Researcher: The site on this EF-hand domain-containing protein from Cryptophyceae mixes oily side chains with glutamates, so a minibinder has to cover nonpolar surface while accommodating negative charge.

The target is MAELLEESQMQELSKVFRTFDLQTKGTLDTRELGACFRCFGYVATEADLADLVNEVGGTVDFAQFVHIMQKKMKDCDPIAEMTAAFKAIDADSDGQISKSELKDVFAMLMGFEPTAVEVDELMREADVDGDGRISQLDFVNVLS

The starting binder is SFRSSKYYRTVRMIKRRIRKLRKKLEANAGITSDLIEALEHLRAVFYEVVRENPPLVYADFFVILLYLKYLERKYKERVAAAQS

The two are predicted to dock like this:
């Protein structure tokens, strides 16, 4: 049973769907659904995405996309989602976020390019362990 | 009652405030202790939104909270420097 969405919520989901429906098919495949998830800050494995797509018959239309996103919001495990977000920022998968990765994610999400001084200061705010890198523990501590 | 709409409106408002406060910090102009209280309140409001809507946007949460903490510290430093 789908909950009623506000117009602004529906418009945002529509914009994301159209952005990643690259061939204007009216449907998303597994890869395109994954891009939509990342746009909203979710990360899912290829297997998870394939399972979701298979559950709805092999392709995902807009109504099914809305349903998937509503269910994901309702059933989310906060620890799993924090872990997934950390891994999405940690581009080289070394288990820590570097200054370069922090600069890149800030520019992408905040819409301005932080200065080198700002990046140094932001690392200082996140680096609870004092090791010059942002661990997963540091990341979780910022969110708590 | 879809909480994502409140989230998107709050996040947009917070990012807009952050850009304005960043410009004030860069210009070293109009920095007062009242703005420190406003920053602390803004972070508390955003933290409540994060707790209510954790699944969608943890990367946004991380960068926004981190920058708010940075701004709070820098504003406190500038106010303290002006009083010494």

Modeller: Every structure and outcome here is computed, with binding predicted from a modelled interface rather than measured. Each trial alters the binder in the best design so far, and only improvements carry forward.

Researcher: Take L66Q/Y67K, in helix 3. L66 nestles among target L102, L122, E125, A126 and V142; Y67 lies against target F106, F112 and L122 and hydrogen-bonds to E118.

Modeller: Predicted affinity decreases sharply, and no reliable pose emerges. Burying polar groups in that oily patch is probably costly, though either substitution could be responsible.

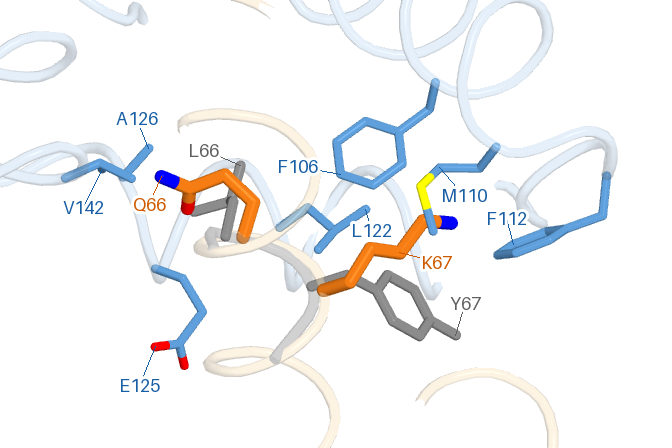
L66Q/Y67K near target F106, L122 and V142, with old side chains gray, new ones orange and target residues blue. These views use one predicted model apiece and draw its polar contacts as dashes; the text goes by what most predictions agree on, which may be fewer bonds.

Researcher: What about Y58F? This helix 3 tyrosine rests on target E81, M82 and L143.

Modeller: Predicted affinity holds steady. Phenylalanine keeps the same neighbours, suggesting the hydroxyl is dispensable.

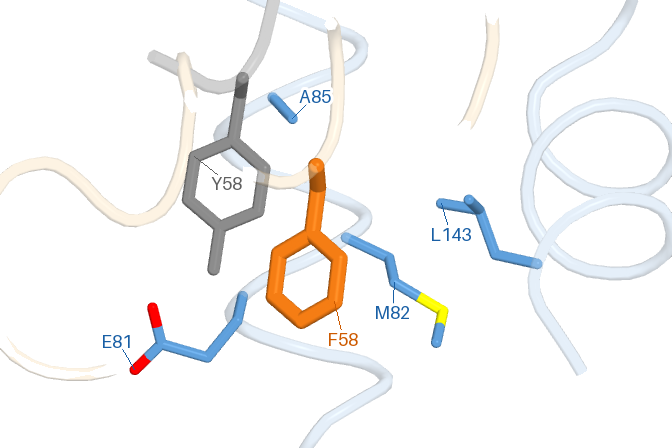
Y58F beside target E81, M82 and L143.

Researcher: And F62Q/K69N, also in helix 3? F62 meets target I134, F139 and V142, while K69 grazes target E125.

Modeller: The predictions show no real change. Q62 contacts target M82, F139, V140 and L143, and its hydrogen bond to the V140 backbone may offset losing the ring. N69 still only grazes that glutamate.

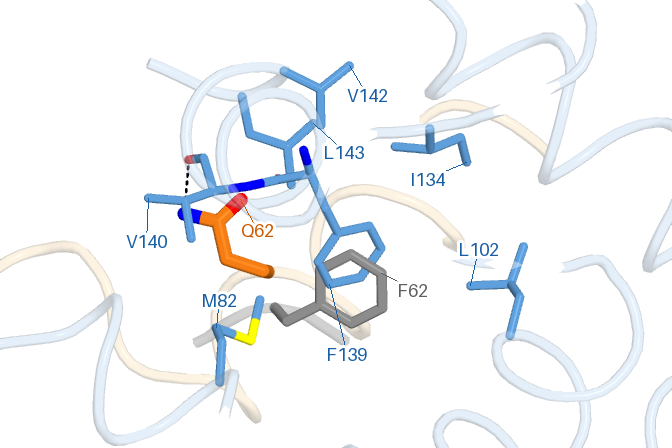
F62Q among target M82, F139, V140 and L143.

Researcher: On the same helix, A59N/Y70H? A59 brushes target A85, I89 and L109; Y70 leans on target E118, E121 and L122.

Modeller: It is an equivalent predicted binder. N59 settles against target A85 and I89, H70 retains E121 and L122, and binder R73 loses its salt bridge to target E121. Gains and losses may cancel.

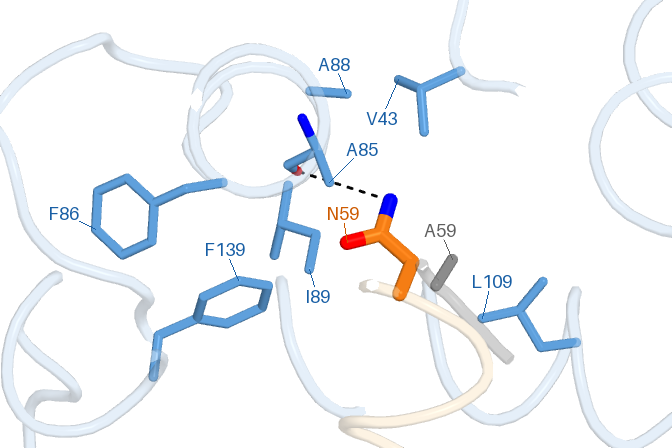
A59N near target A85, I89 and L109.

Researcher: How does S5F fare? That helix 1 serine has no lasting partner.

Modeller: Predicted affinity is essentially unchanged. The ring reaches only target E12, which presumably offers little nonpolar surface.

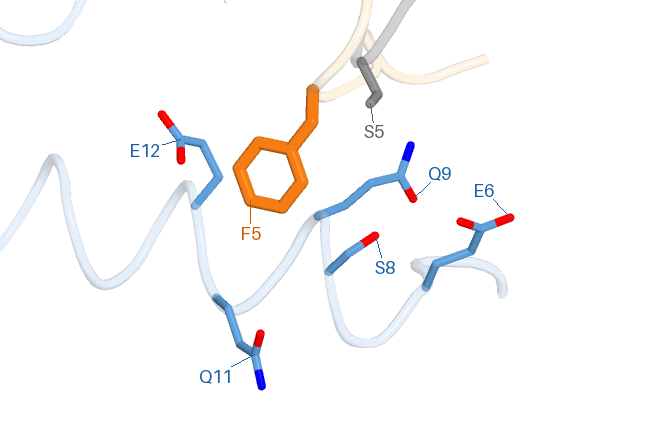
S5F near target Q9 and E12.

Researcher: Consider Y8I/R19Q in helix 1. Y8 skims target E12, and R19 lies on target F112.

Modeller: Predicted binding stays level. I8 makes no stable contact, while Q19 keeps target F112, so that contact apparently needs no charge.

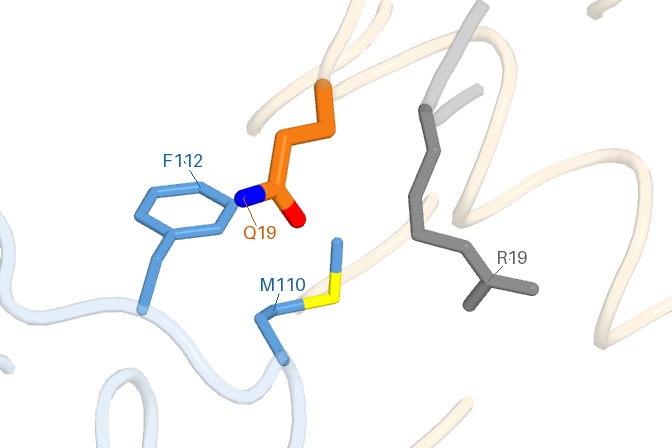
R19Q beside target M110 and F112.

Researcher: S1K/R9K changes the N-terminus and helix 1, where neither residue holds the target.

Modeller: It is neither a better nor a poorer predicted binder. Neither lysine finds a partner, and binder F2 slips off target Q9 without evident cost.

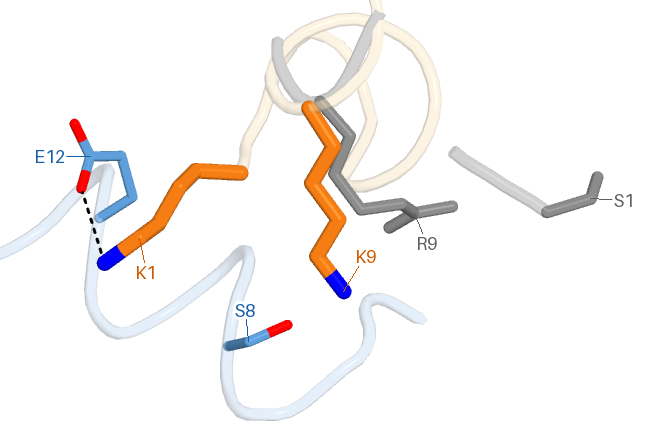
S1K/R9K near target S8 and E12.

Researcher: What of P54F/F62N? P54 is an unengaged loop residue, and F62 sits against target I134, F139 and V142.

Modeller: That gives a poorer predicted binder, with no dependable pose. Asparagine may be too short to compensate as glutamine seemed to, or losing proline may unsettle the loop.

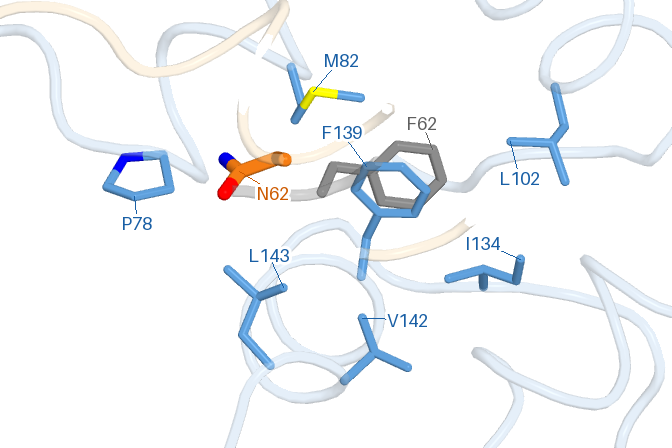
F62N near target I134, F139 and V142.

Researcher: And R9Y, replacing the unpartnered helix 1 arginine?

Modeller: No appreciable difference is predicted. Tyrosine finds no partner either, likely because the target is out of reach in this pose.

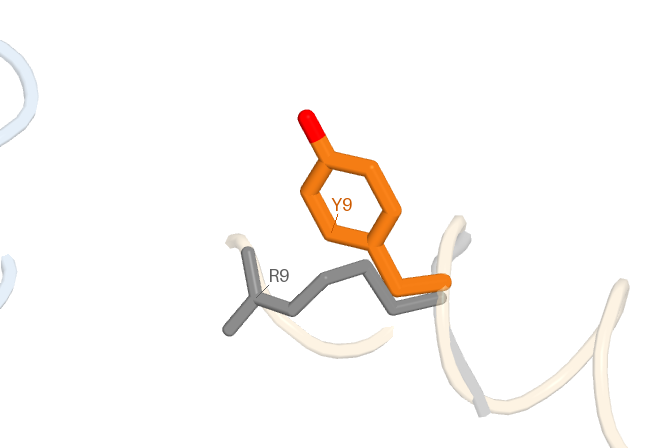
R9Y, with no target residue near enough to draw.

Researcher: How about R9V/R73Q? R9 is free, but R73, in helix 3, forms salt bridges with target E121 and E125.

Modeller: Predicted affinity stays where it is. Neither new residue engages the target. The bridges may be worth little because water competes for them, or binder A59 and Y67 may compensate with added packing.

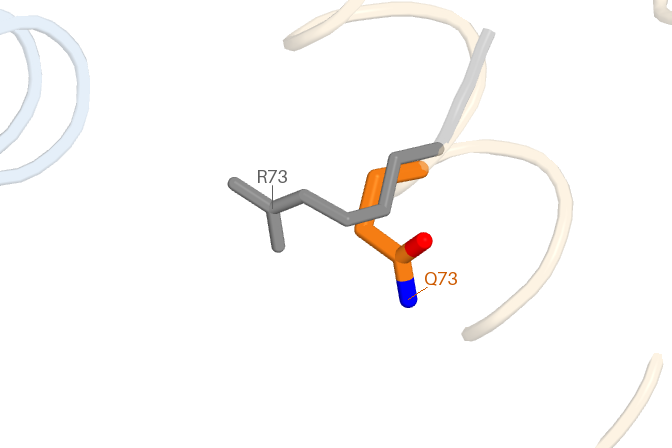
R73Q, with no target residue in drawing range.

Researcher: Take R22S/L66W. R22, in helix 1, touches target F112 and pairs with E118; L66 occupies the pocket around target L102 and L122.

Modeller: The result is a comparable predicted binder, in a shifted pose. S22 loses contact, while W66 additionally reaches target F106, I134, F139 and L143 and hydrogen-bonds to E125. The pocket seems to accept a larger hydrophobe.

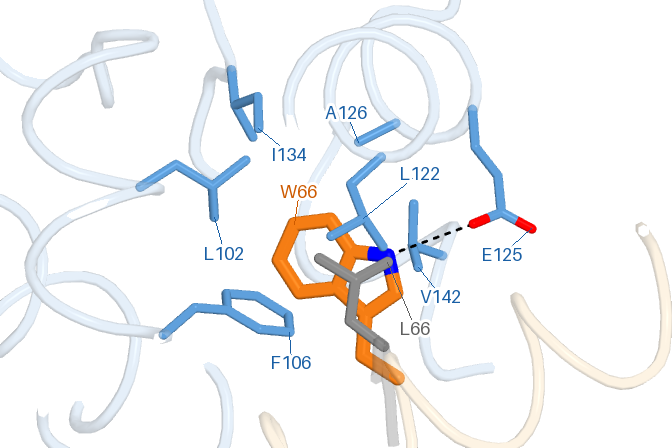
L66W among target L102, F106, L122 and E125.

Researcher: What about F2Y/Y47A? F2, in the N-terminal loop, contacts target Q9 and M73; Y47, in helix 2, just reaches target L143 and S144.

Modeller: Predicted affinity is much the same. Y2 moves to target C39 and A47 touches nothing steadily, suggesting neither original ring is an anchor.

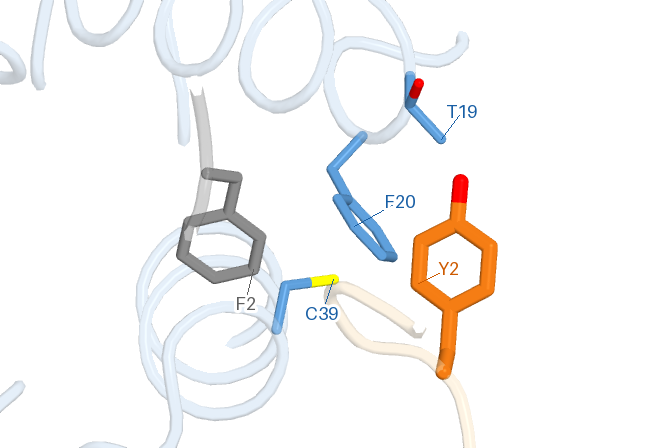
F2Y near target T19, F20 and C39.

Researcher: And R19M/F61L? R19 rests on target F112, and F61, in helix 3, brushes target L143.

Modeller: Again predicted binding is level, although the pose moves. Both replacements keep those contacts, so nonpolar chains seem adequate there.

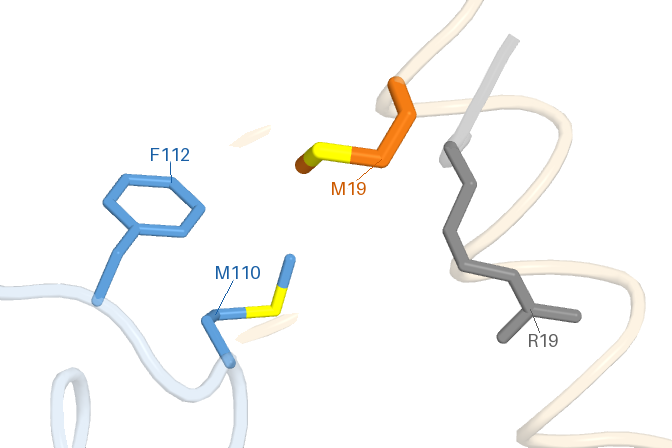
R19M beside target M110 and F112.

Researcher: R73E reverses the charge that pairs with target E121 and E125.

Modeller: Predicted affinity is effectively unaltered. The pose shifts, and E73 sits near the like-charged target E125. As with glutamine, this suggests those bridges contribute little.

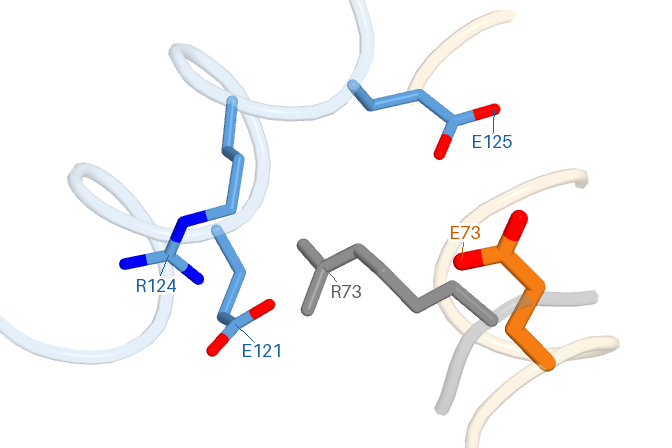
R73E near target E121, R124 and E125.

Researcher: Consider R3L/M13R, in the N-terminal loop and helix 1. Neither original residue has a steady partner.

Modeller: This is a better predicted binder and becomes the best design so far. Neither new side chain makes lasting contact. Binder E26 no longer sits near target E118, possibly easing repulsion, but the contacts give no clear explanation.

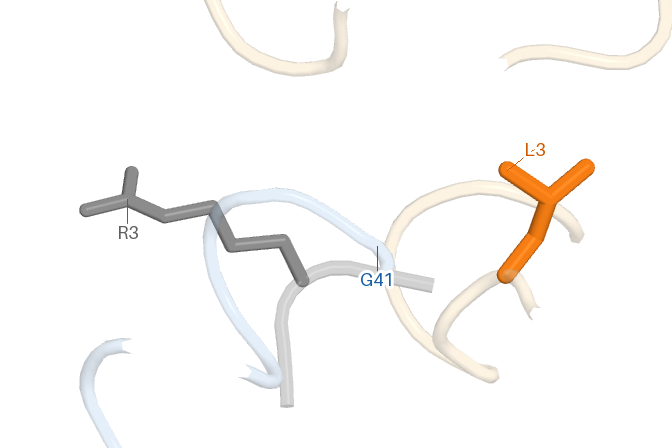
R3L near target G41.

Researcher: On that background, what does S5F/A27K do? Both helix 1 positions lack stable contacts.

Modeller: Predicted affinity increases greatly, and both substitutions carry forward. The pose shifts: F5 meets target E12, L13 and F40, while K27 stays unengaged. Binder K6 and R13 hydrogen-bond to the backbone of target L143 and V142 respectively, and binder K15 and I18 leave target M110. Burying the ring plausibly helps, but S5F alone was neutral earlier, so the effect seems to depend on A27K, R3L/M13R or both.

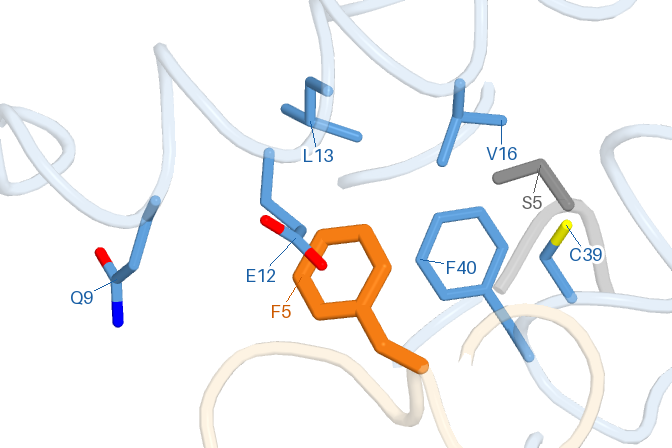
S5F among target E12, L13, V16 and F40.

Researcher: What about S4M/Y67Q? S4, in the loop, shares a backbone hydrogen bond with target F40; Y67 now covers target F106 and M110.

Modeller: Predicted affinity decreases. M4 bonds to the backbone of target C39 instead and touches C76 and P78. Q67 keeps only target F106, and binder F5 loses target L13. Reduced hydrophobic cover could explain it, though the substitutions aren't separated.

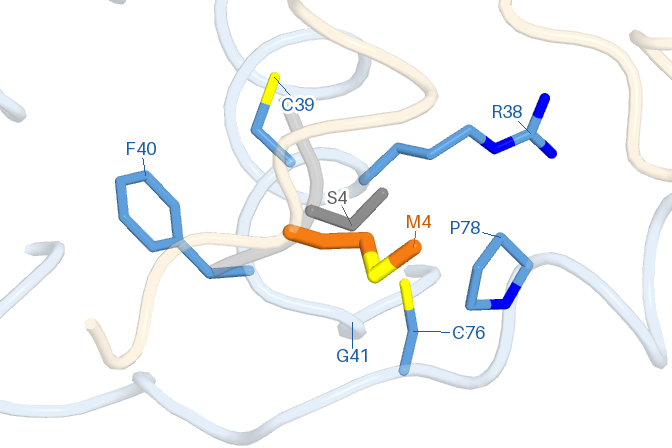
S4M near target C39, F40, C76 and P78.

Researcher: And R51E? That helix 2 arginine has no consistent target contact.

Modeller: It makes a better predicted binder, so it is kept. E51 forms a salt bridge and a backbone hydrogen bond with target R38. Replacing a positive charge with a negative one beside that arginine is the likely benefit.

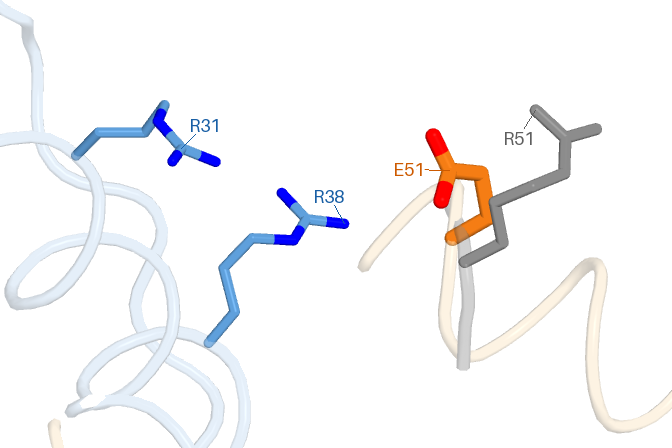
R51E near target R31 and R38.

Researcher: How does F5Q/D60Y fare? F5 is now surrounded by target L5, Q9, E12, L13, F40 and M73, and D60, in helix 3, touches target L109.

Modeller: It is a much poorer predicted binder. The pose shifts, Q5 loses its hold, and binder L3 leaves target F37 and F40, while Y60 stays on L109. The N-terminal anchor probably comes loose, though D60Y may contribute.

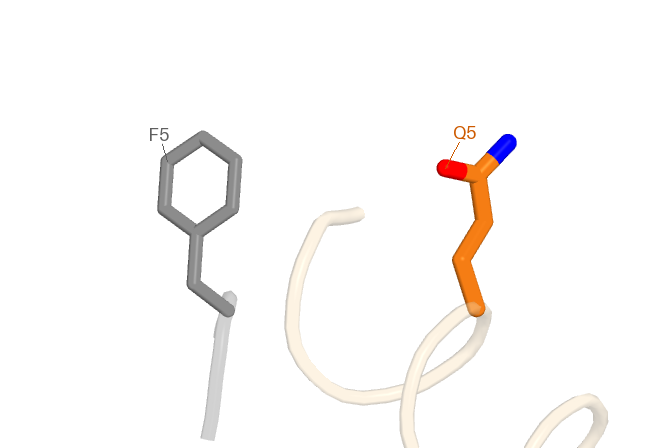
F5Q, with no target residue close enough to show.

Researcher: Which design is best overall?

Modeller: The one carrying R3L/S5F/M13R/A27K/R51E, a far better predicted binder than the start, with a confidently modelled interface.

Its sequence is SFLSFKYYRTVRRIKRRIRKLRKKLEKNAGITSDLIEALEHLRAVFYEVVEENPPLVYADFFVILLYLKYLERKYKERVAAAQS

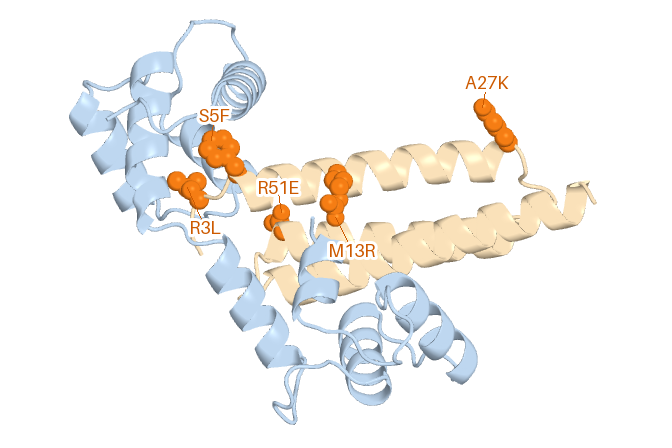
The final complex, with the target pale blue, the binder pale orange and substituted side chains as orange spheres.

Researcher: So what does this target want?

Modeller: The predictions favor hydrophobic contact in two regions. Binder L3 and F5 cover the patch around target F40 and M73. On helix 3, binder Y58, F62, V63, L66 and Y67 line the surface formed by target M82, L102, F106, L122 and V142. Position 58 accepts either phenylalanine or tyrosine, and in paired substitutions 66 tolerates tryptophan and 62 glutamine.

Among polar contacts, the predictions favor an acid at binder 51, facing target R38, and the final pose has binder K6 and R13 bonding to the target's C-terminal backbone. Charge at binder 73 seemed to matter little in the starting pose. They argue against polar replacements for binder F5, for Y67, or for L66 and Y67 together, and against P54F/F62N, although each of those warnings comes from paired substitutions.